# Shaping a nanobody against a bacterial monooxygenase

An arginine on one helix of a bacterial antibiotic biosynthesis monooxygenase marks the site explored here. Beside it lie a second helix and a stretch of β-sheet, and the binder facing them is a nanobody. Every structure and effect described below comes from a structural model and has not been checked by experiment.

Target: MIHVTATAYIVKGRRQEFIREFNANIPNVLTEKGCIQYIPTVDLVSGIERQIPPEEDTVVIIEQWKTIEDLEKHLVAPHMLEYRERVKDLVRSAELRITTSQLNSENA

Starting nanobody: QVQLVESGGGLVQPRGSLRLSCAASGFDFRSYAMSWYRQAPGKEREMVSTIFAVTGSTNYSDSVKGRFTISRDNAKNTVYLHMNSLKPEDTAVYYCNAALFFRSPWGQGTQVTVSS

In silico complex, binder last:
């Protein structure tokens, strides 16, 4: 079980444009082998102490994949190539955190 | 800036061999899948082969299985396509592609022509 948190830093004022392109691609991604979760999110003003200050020009993408092989195949899928061409001028940079489940881990 | 530079194309006789190279720079090469695509005149660009970064596994289109071999050299930031048993149908411009997270940059291409 592979978990991905991808933070996309968007060009100022273009976040909704990015979200539209992202949402248009979701139906394609949800048909991929091993895709469990594929969700764009934005910061919520919660008032909860210790929340990192909300940012207007970011999108946090929450993903879950059965295997690393499924994630790798996702990254080269034809619809992903098309999607990237549509968003290439909208994203300034991105960070990925890729983690694996420790549920029922020997050390847990 | 990301750069992908293909080389090694040329004119070759049927059943001949070529090795294509794609030199990459401007990103962490070892972290990303690299692919070869080709486009013949009047046709859509099609996937030829992919080499994955994490698993190291390879994938081939049916039209090239058993004849082409993809490999990578992470020390040289280079991906290769070894083409054997070439056919006239393999005539195309061959492009290198890197599947970055929010971009999929392409090289300028290298021409492969298979003729008698």
């Amino acid at each position: 079980m592979i978990h991905v948190t991808a933070t996309a830093y968007i060009v100022k004022g273009r976040r909704q444009e990015f979200i539209r392109e992202f949402n248009a691609n979701i139906p394609n991604v949800l048909t991929e082998k091993g895709c469990i979760q594929y969700i764009p999110t934005v910061d919520l003003v919660s008032g909860i102490e210790r929340q990192i200050p909300p940012e207007e020009d970011t999108v946090v993408i929450i993903e879950q994949w059965k295997t690393i092989e499924d994630l790798e195949k996702h990254l080269v899928a034809p619809h992903m190539l098309e999607y990237r061409e549509r968003v290439k001028d909208l994203v300034r940079s991105a960070e990925l955190r890729i983690t694996t489940s420790q549920l029922n881990s020997e050390n847990a | 800036q990301v750069q992908l530079v293909e080389s090694g194309g040329g004119l070759v006789q049927p059943r001949g061999s070529l090795r294509l190279s794609c030199a990459a720079s401007g990103f962490d090469f070892r972290s990303y899948a690299m692919s070869w695509y080709r486009q013949a005149p009047g046709k859509e660009r099609e996937m030829v082969s992919t080499i994955f970064a994490v698993t190291g596994s390879t994938n081939y289109s049916d039209s090239v299985k058993g004849r082409f071999t993809i490999s990578r050299d992470n020390a040289k930031n280079t991906v290769y396509l070894h083409m054997n048993s070439l056919k006239p149908e393999d005539t195309a411009v061959y492009y290198c592609n890197a599947a970055l997270f929010f971009r999929s940059p392409w090289g300028q291409g290298t021409q492969v022509t298979v003729s008698s």

Numbering runs sequentially along each chain, without antibody-specific conventions. Mutated residues are always the binder's, and the residues they contact are the target's. At the start, the binder's CDR2 loop rests on the helix around Glu72, while its CDR3 loop hydrogen-bonds to that arginine, Arg84, and reaches onto the sheet. Each candidate is built on the running best and compared with it.

## CDR2 and CDR3 on the helices and sheet

How would F52Y/F101Y change engagement with the target? Phe52 in CDR2 lies against Glu72, Lys73 and Val76. Phe101 in CDR3 packs against Ala6, Leu75 and Leu96, with its backbone hydrogen-bonded to Arg84.

Predicted engagement strengthens greatly, and this candidate becomes the running best. Both tyrosines keep the old contacts, and Tyr101 adds a hydrogen bond to Glu63 on the sheet. The binder's Ala99 also reaches Val76, while its Phe102 leaves Tyr83. Pairing a hydroxyl with a carboxylate amid nonpolar residues plausibly explains the gain, though Tyr52 may share the credit.

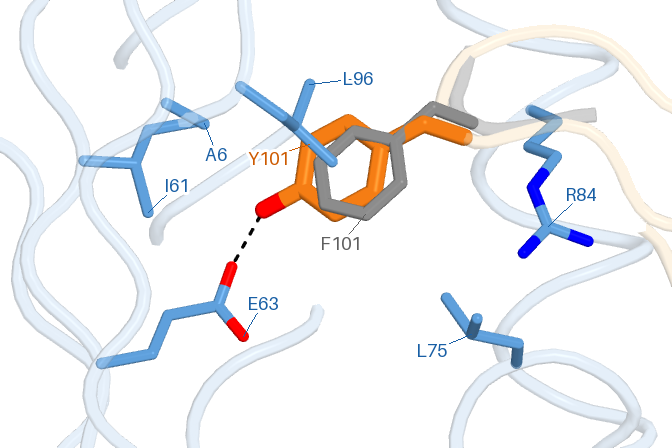
F101Y among the target's Ala6, Glu63, Leu75, Arg84 and Leu96, with the old side chain gray, the new one orange and target residues blue. Each close-up shows one of several predicted models, with close polar atoms joined by dashes; only those that persist from model to model count as bonds in the text.

What is the verdict on Y52N/Y101G? Tyr52 covers Glu72, Lys73 and Val76, and Tyr101 sits between Leu75 and the sheet, bonded to Glu63.

The pair is predicted to be highly detrimental. The model finds no reliable binding arrangement, so there are no new contacts to read. Asparagine is much smaller than tyrosine and glycine has no side chain, so lost packing is a likely cause.

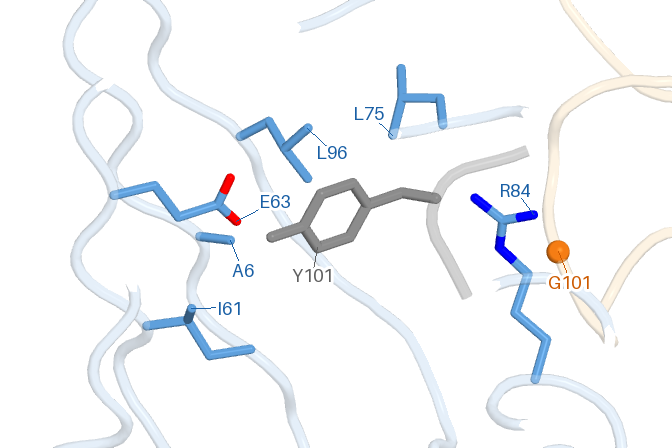
Y101G, overlaid on the earlier design's pose, near the target's Ala6, Glu63, Leu75 and Leu96.

How does Y52F/A99E bind compared with the running best? Tyr52 rests on the Glu72 helix, and Ala99 in CDR3 touches Val76.

It is expected to bind far more weakly, and its placement is uncertain. Phenylalanine at 52 made the same contacts as tyrosine in the starting design, so suspicion falls on Glu99, which would bring a charge against nonpolar Val76.

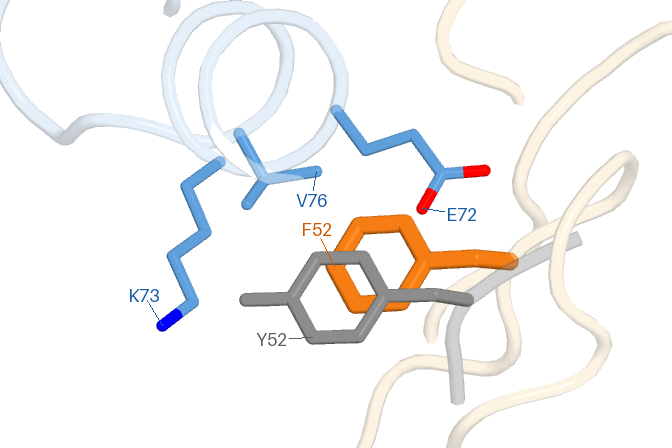
Y52F beside the target's Glu72, Lys73 and Val76.

Is it true that T55E/A99L would leave binding unaffected? Thr55 in CDR2 touches Glu69 and hydrogen-bonds to Glu72 through both backbone and side chain. Ala99 meets Val76.

No, predicted binding drops sharply, and the model cannot settle on a complex. Glu55 would face acidic neighbours that probably repel it, and Leu99 may be too bulky for the space alanine occupies.

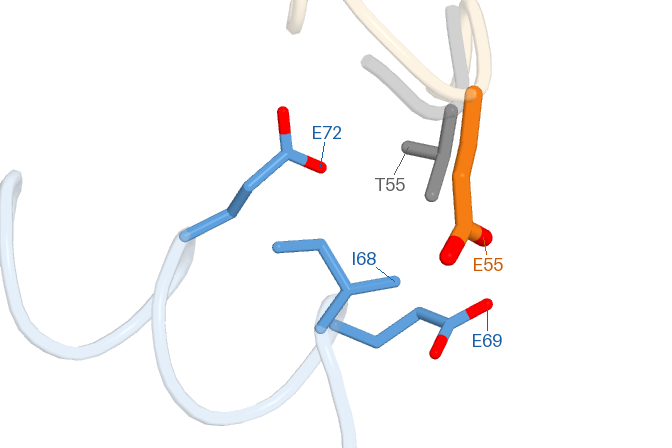
T55E, overlaid on the earlier design's pose, near the target's Ile68, Glu69 and Glu72.

## CDR3 around Arg84

What would L100Y/R103G do to engagement? Leu100 bonds to Arg84 through its backbone, and Arg103 hydrogen-bonds to the backbone of Lys88.

Modelled engagement weakens greatly, with no dependable pose. Glycine gives up the arginine's side-chain bond and may loosen the loop, while tyrosine may crowd it.

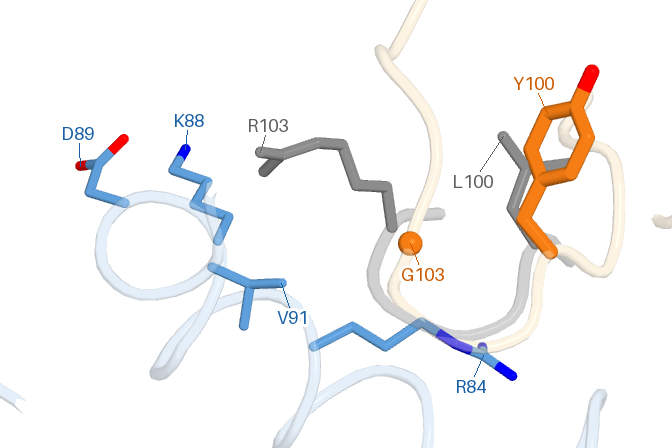
L100Y/R103G near the target's Arg84, Lys88, Asp89 and Val91.

What is the verdict on Y101L/R103K? Tyr101 contacts Ala6, Glu63, Leu75, Arg84 and Leu96, while Arg103 reaches the Lys88 backbone.

The prediction is strongly unfavorable. Leu101 keeps the Arg84 backbone bond and touches Leu96, but loses Ala6, Leu75 and Glu63. Lys103 only grazes Arg84 and Lys88. Elsewhere, the binder's Phe102 regains Tyr83 and its Ala99 leaves Val76. Preserving hydrophobicity and charge seems insufficient when reach and hydrogen bonds are lost.

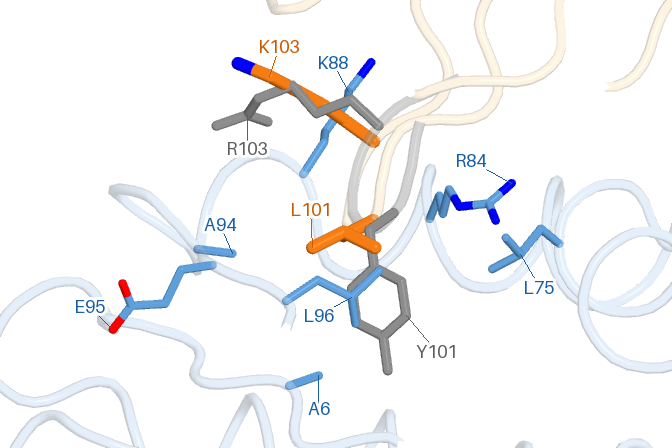
Y101L/R103K with the target's Ala6, Leu75, Arg84, Lys88 and Leu96.

How does L100I/S104D compare with the running best? Both old residues hydrogen-bond to Arg84, Leu100 by its backbone and Ser104 by its side chain.

Its predicted binding is much weaker, and no convincing arrangement emerges. Aspartate might seem a natural partner for arginine, but a salt bridge needs suitable geometry, and the target's Glu85 is close by. Isoleucine, branched next to the backbone, could also strain the loop.

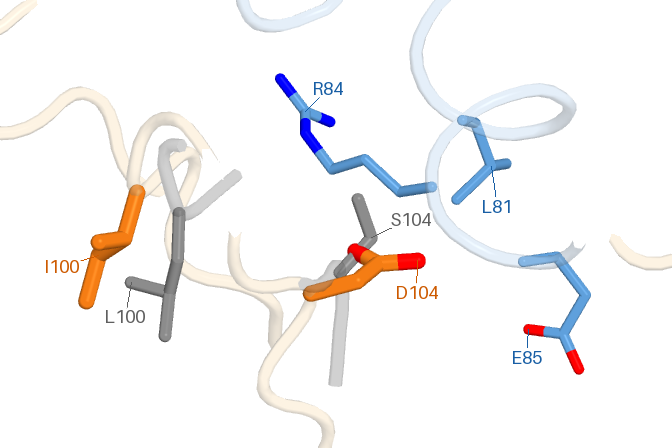
L100I/S104D near the target's Leu81, Arg84 and Glu85.

## CDR1 and CDR3 on the helices and sheet

Would A33I/L100S leave binding unaffected? Ala33 in CDR1 just brushes Val76, and Leu100 holds Arg84 by its backbone.

No, predicted binding rises, and this becomes the running best. Ile33 packs against Glu72, Leu75 and Val76, and Ser100 preserves the backbone bond. The binder's Tyr101 now also packs against Glu63, although its Ala99 leaves Val76 and its Phe102 leaves Phe18 and Ile61. Isoleucine probably fills space that alanine left empty, but serine's share cannot be separated.

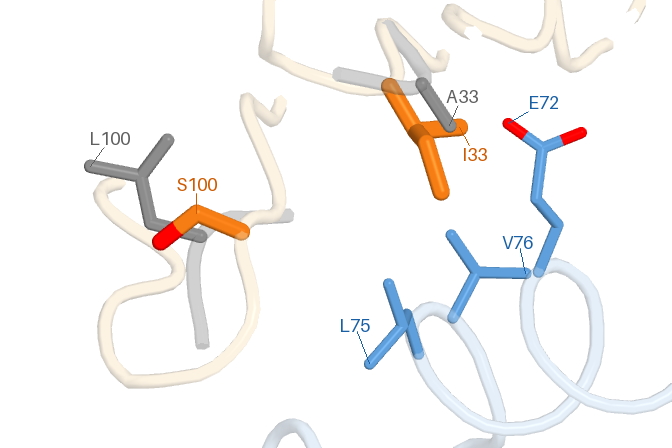
A33I/L100S, shown with the target's Glu72, Leu75 and Val76.

How would I33R/T55R alter engagement? Ile33 covers Glu72, Leu75 and Val76, and Thr55 hydrogen-bonds to Glu72.

Engagement is predicted to fall steeply, leaving the binder without a well-defined position. Although Glu72 offers an opposite charge, long arginines probably suit neither the largely nonpolar patch at 33 nor the close hydrogen bonding at 55.

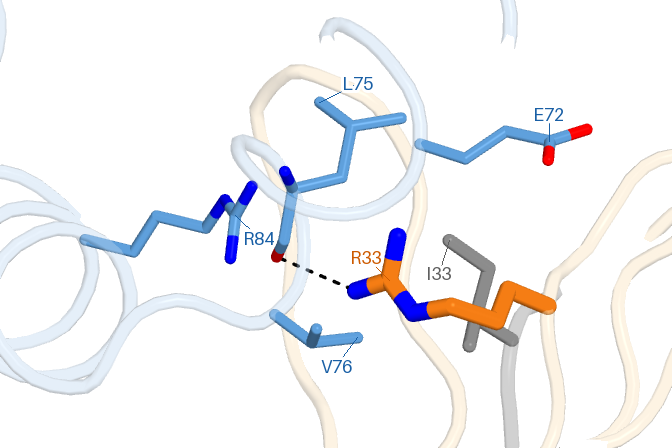
I33R near the target's Glu72, Leu75, Val76 and Arg84.

What is the verdict on S100M/Y101I? Both old residues bond to Arg84 through their backbones, and Tyr101 also engages Ala6, Glu63, Leu75 and Leu96.

The computed effect is severely detrimental. The backbone bonds survive, but Ile101 otherwise touches only Leu96. The binder's Phe102 picks up Phe18, Ile61 and Val91 without making up the loss. As with leucine, a shorter aliphatic side chain at 101 seems unable to replace the ring and hydroxyl, though Met100 may contribute.

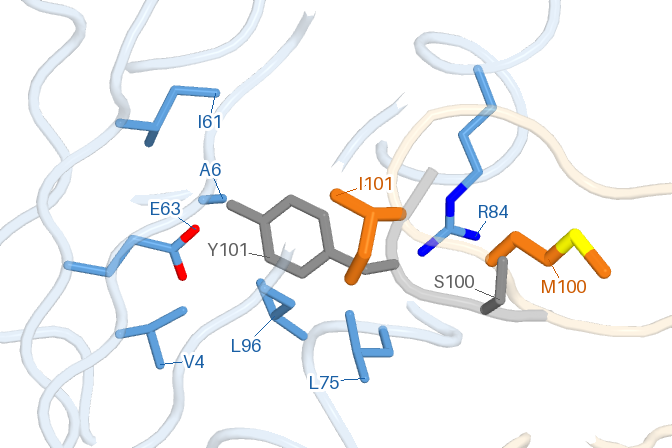
S100M/Y101I with the target's Ala6, Glu63, Leu75, Arg84 and Leu96.

How does S35G bind next to the running best? Ser35 in CDR1 makes only glancing contact with Val76.

It is predicted to bind more weakly. Gly35 has no lasting contact, and the binder's Ala53 loses its backbone bond to Glu72. Serine may therefore help indirectly, by supporting the position of CDR2.

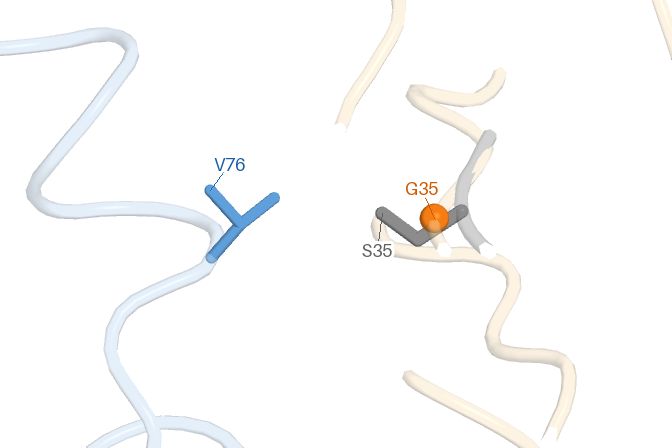
S35G beside the target's Val76.

Is it true that I33T/Y101W makes no difference? Ile33 lies on Glu72, Leu75 and Val76, while Tyr101 packs between helix and sheet and bonds to Glu63.

No, modelled binding drops. Trp101 still hydrogen-bonds to Glu63 and Arg84 and extends to Ile61 and Ala94, but Thr33 retains only Val76. The binder's Phe102 gains Ser93, and its framework Tyr37 leaves Leu81. The cost could come from thinner packing at 33 or from the larger ring shifting the binder.

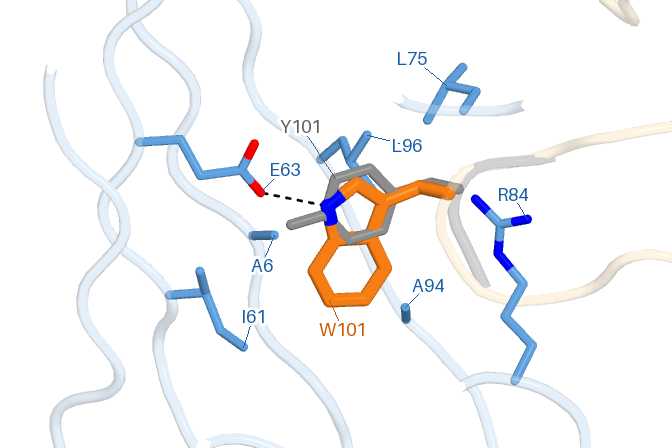
Y101W among the target's Ala6, Ile61, Glu63, Leu75, Ala94 and Leu96.

## CDR3 from Leu81 to the Ala94 strand

How would N97Y/S104D affect engagement? Asn97, at the base of CDR3, skims Leu81, and Ser104 hydrogen-bonds to Arg84.

Predicted engagement weakens greatly. Tyr97 packs against Leu81 and bonds to Arg84, while Asp104 touches that arginine without a hydrogen bond. The binder also gains contacts from Ala99 to Leu75, Phe102 to Val91 and Arg103 to the Arg92 backbone, so the contacts hardly explain the result. Asp104 is a suspect because both candidates carrying it fare poorly, but it is never tested alone.

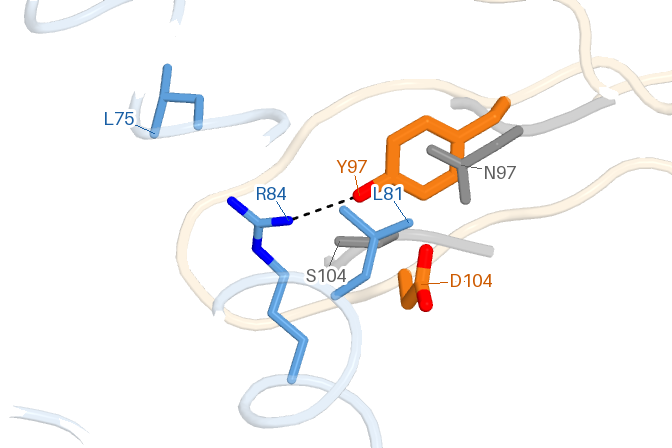
N97Y/S104D with the target's Leu75, Leu81 and Arg84.

What is the verdict on F102L? In the running best, Phe102 packs against Ala6, Ala94 and Leu96 on the sheet.

It is predicted to be beneficial and is carried forward into the running best. Leu102 sits against Val91, Ser93 and Ala94. This mutation comes alone, so the credit is its own, and leucine probably fits this stretch more comfortably than a rigid ring.

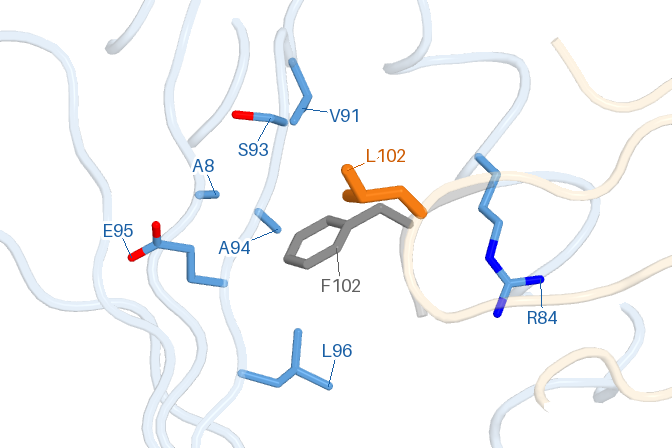
F102L near the target's Val91, Ser93, Ala94 and Leu96.

How does L102A compare with the running best? Leu102 contacts Val91, Ser93 and Ala94.

It is expected to bind more weakly. Ala102 loses that packing and merely brushes Arg84. Taken with the phenylalanine result, this suggests that the position needs a medium-sized nonpolar side chain.

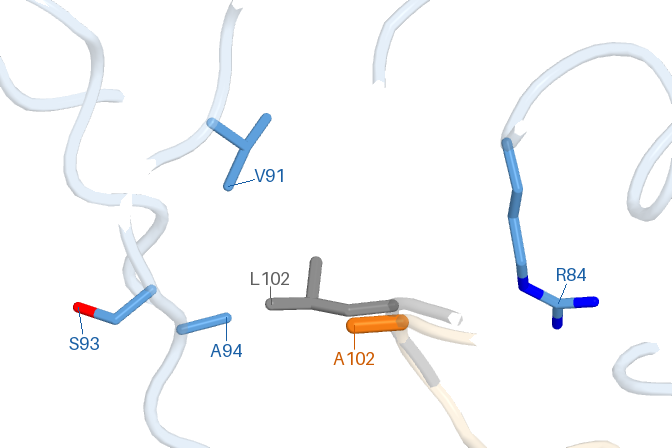
L102A near the target's Arg84, Val91, Ser93 and Ala94.

Would R103Q/S104A leave binding unchanged? Arg103 now hydrogen-bonds to the backbone of Val91, and Ser104 to Arg84.

No, predicted binding declines. Gln103 only grazes Arg84, Ala104 touches it without a hydrogen bond, and the binder's Leu102 loses Val91. The missing polar links probably helped hold CDR3 in place, though their separate contributions are unknown.

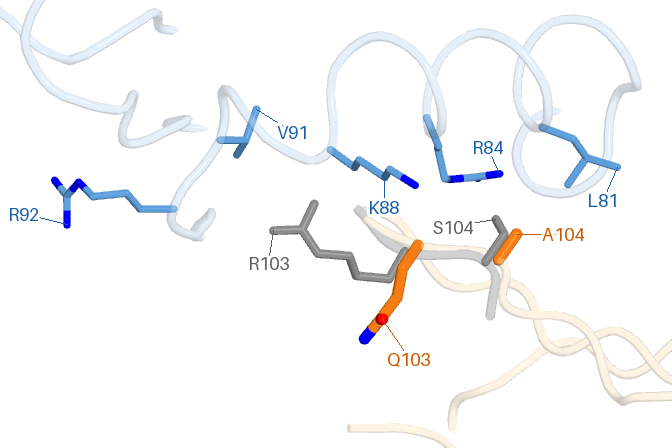
R103Q/S104A with the target's Arg84, Lys88, Val91 and Arg92.

## What this target wants

The best design overall carries A33I/F52Y/L100S/F101Y/F102L. It is predicted to bind far better than the starting nanobody, and its interface is modelled with confidence.

Final nanobody: QVQLVESGGGLVQPRGSLRLSCAASGFDFRSYIMSWYRQAPGKEREMVSTIYAVTGSTNYSDSVKGRFTISRDNAKNTVYLHMNSLKPEDTAVYYCNAASYLRSPWGQGTQVTVSS

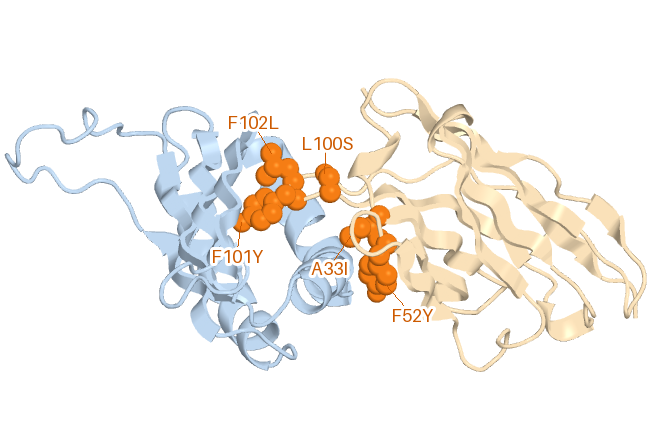
The whole final complex, with the target pale blue, the binder pale orange and side chains that differ from the start as orange spheres.

On the target's Glu72 helix, the predictions favor a binder with nonpolar isoleucine at 33, an aromatic ring at 52 and threonine at 55. The backbone of binder residues 53 to 55 hydrogen-bonds to Glu72, apparently with support from the binder's Ser35.

In CDR3, they favor tyrosine at 101, whose ring packs on the sheet while its hydroxyl reaches the target's Glu63. Leucine at 102 suits the target's Val91, Ser93 and Ala94, and arginine at 103 reaches the neighbouring target backbone. The target's Arg84 is held by the backbone of binder residues 100 and 101 and by the binder's Ser104, with a small serine sufficient at 100.

The predictions disfavor glycine at 35 and alanine at 102, each tested alone. More tentatively, since the evidence comes from paired mutations, they argue against nonaromatic residues at 101, larger residues at 99, replacement of the arginine at 103, and charged side chains at 33, 55 or 104, even where the target offers an opposite charge.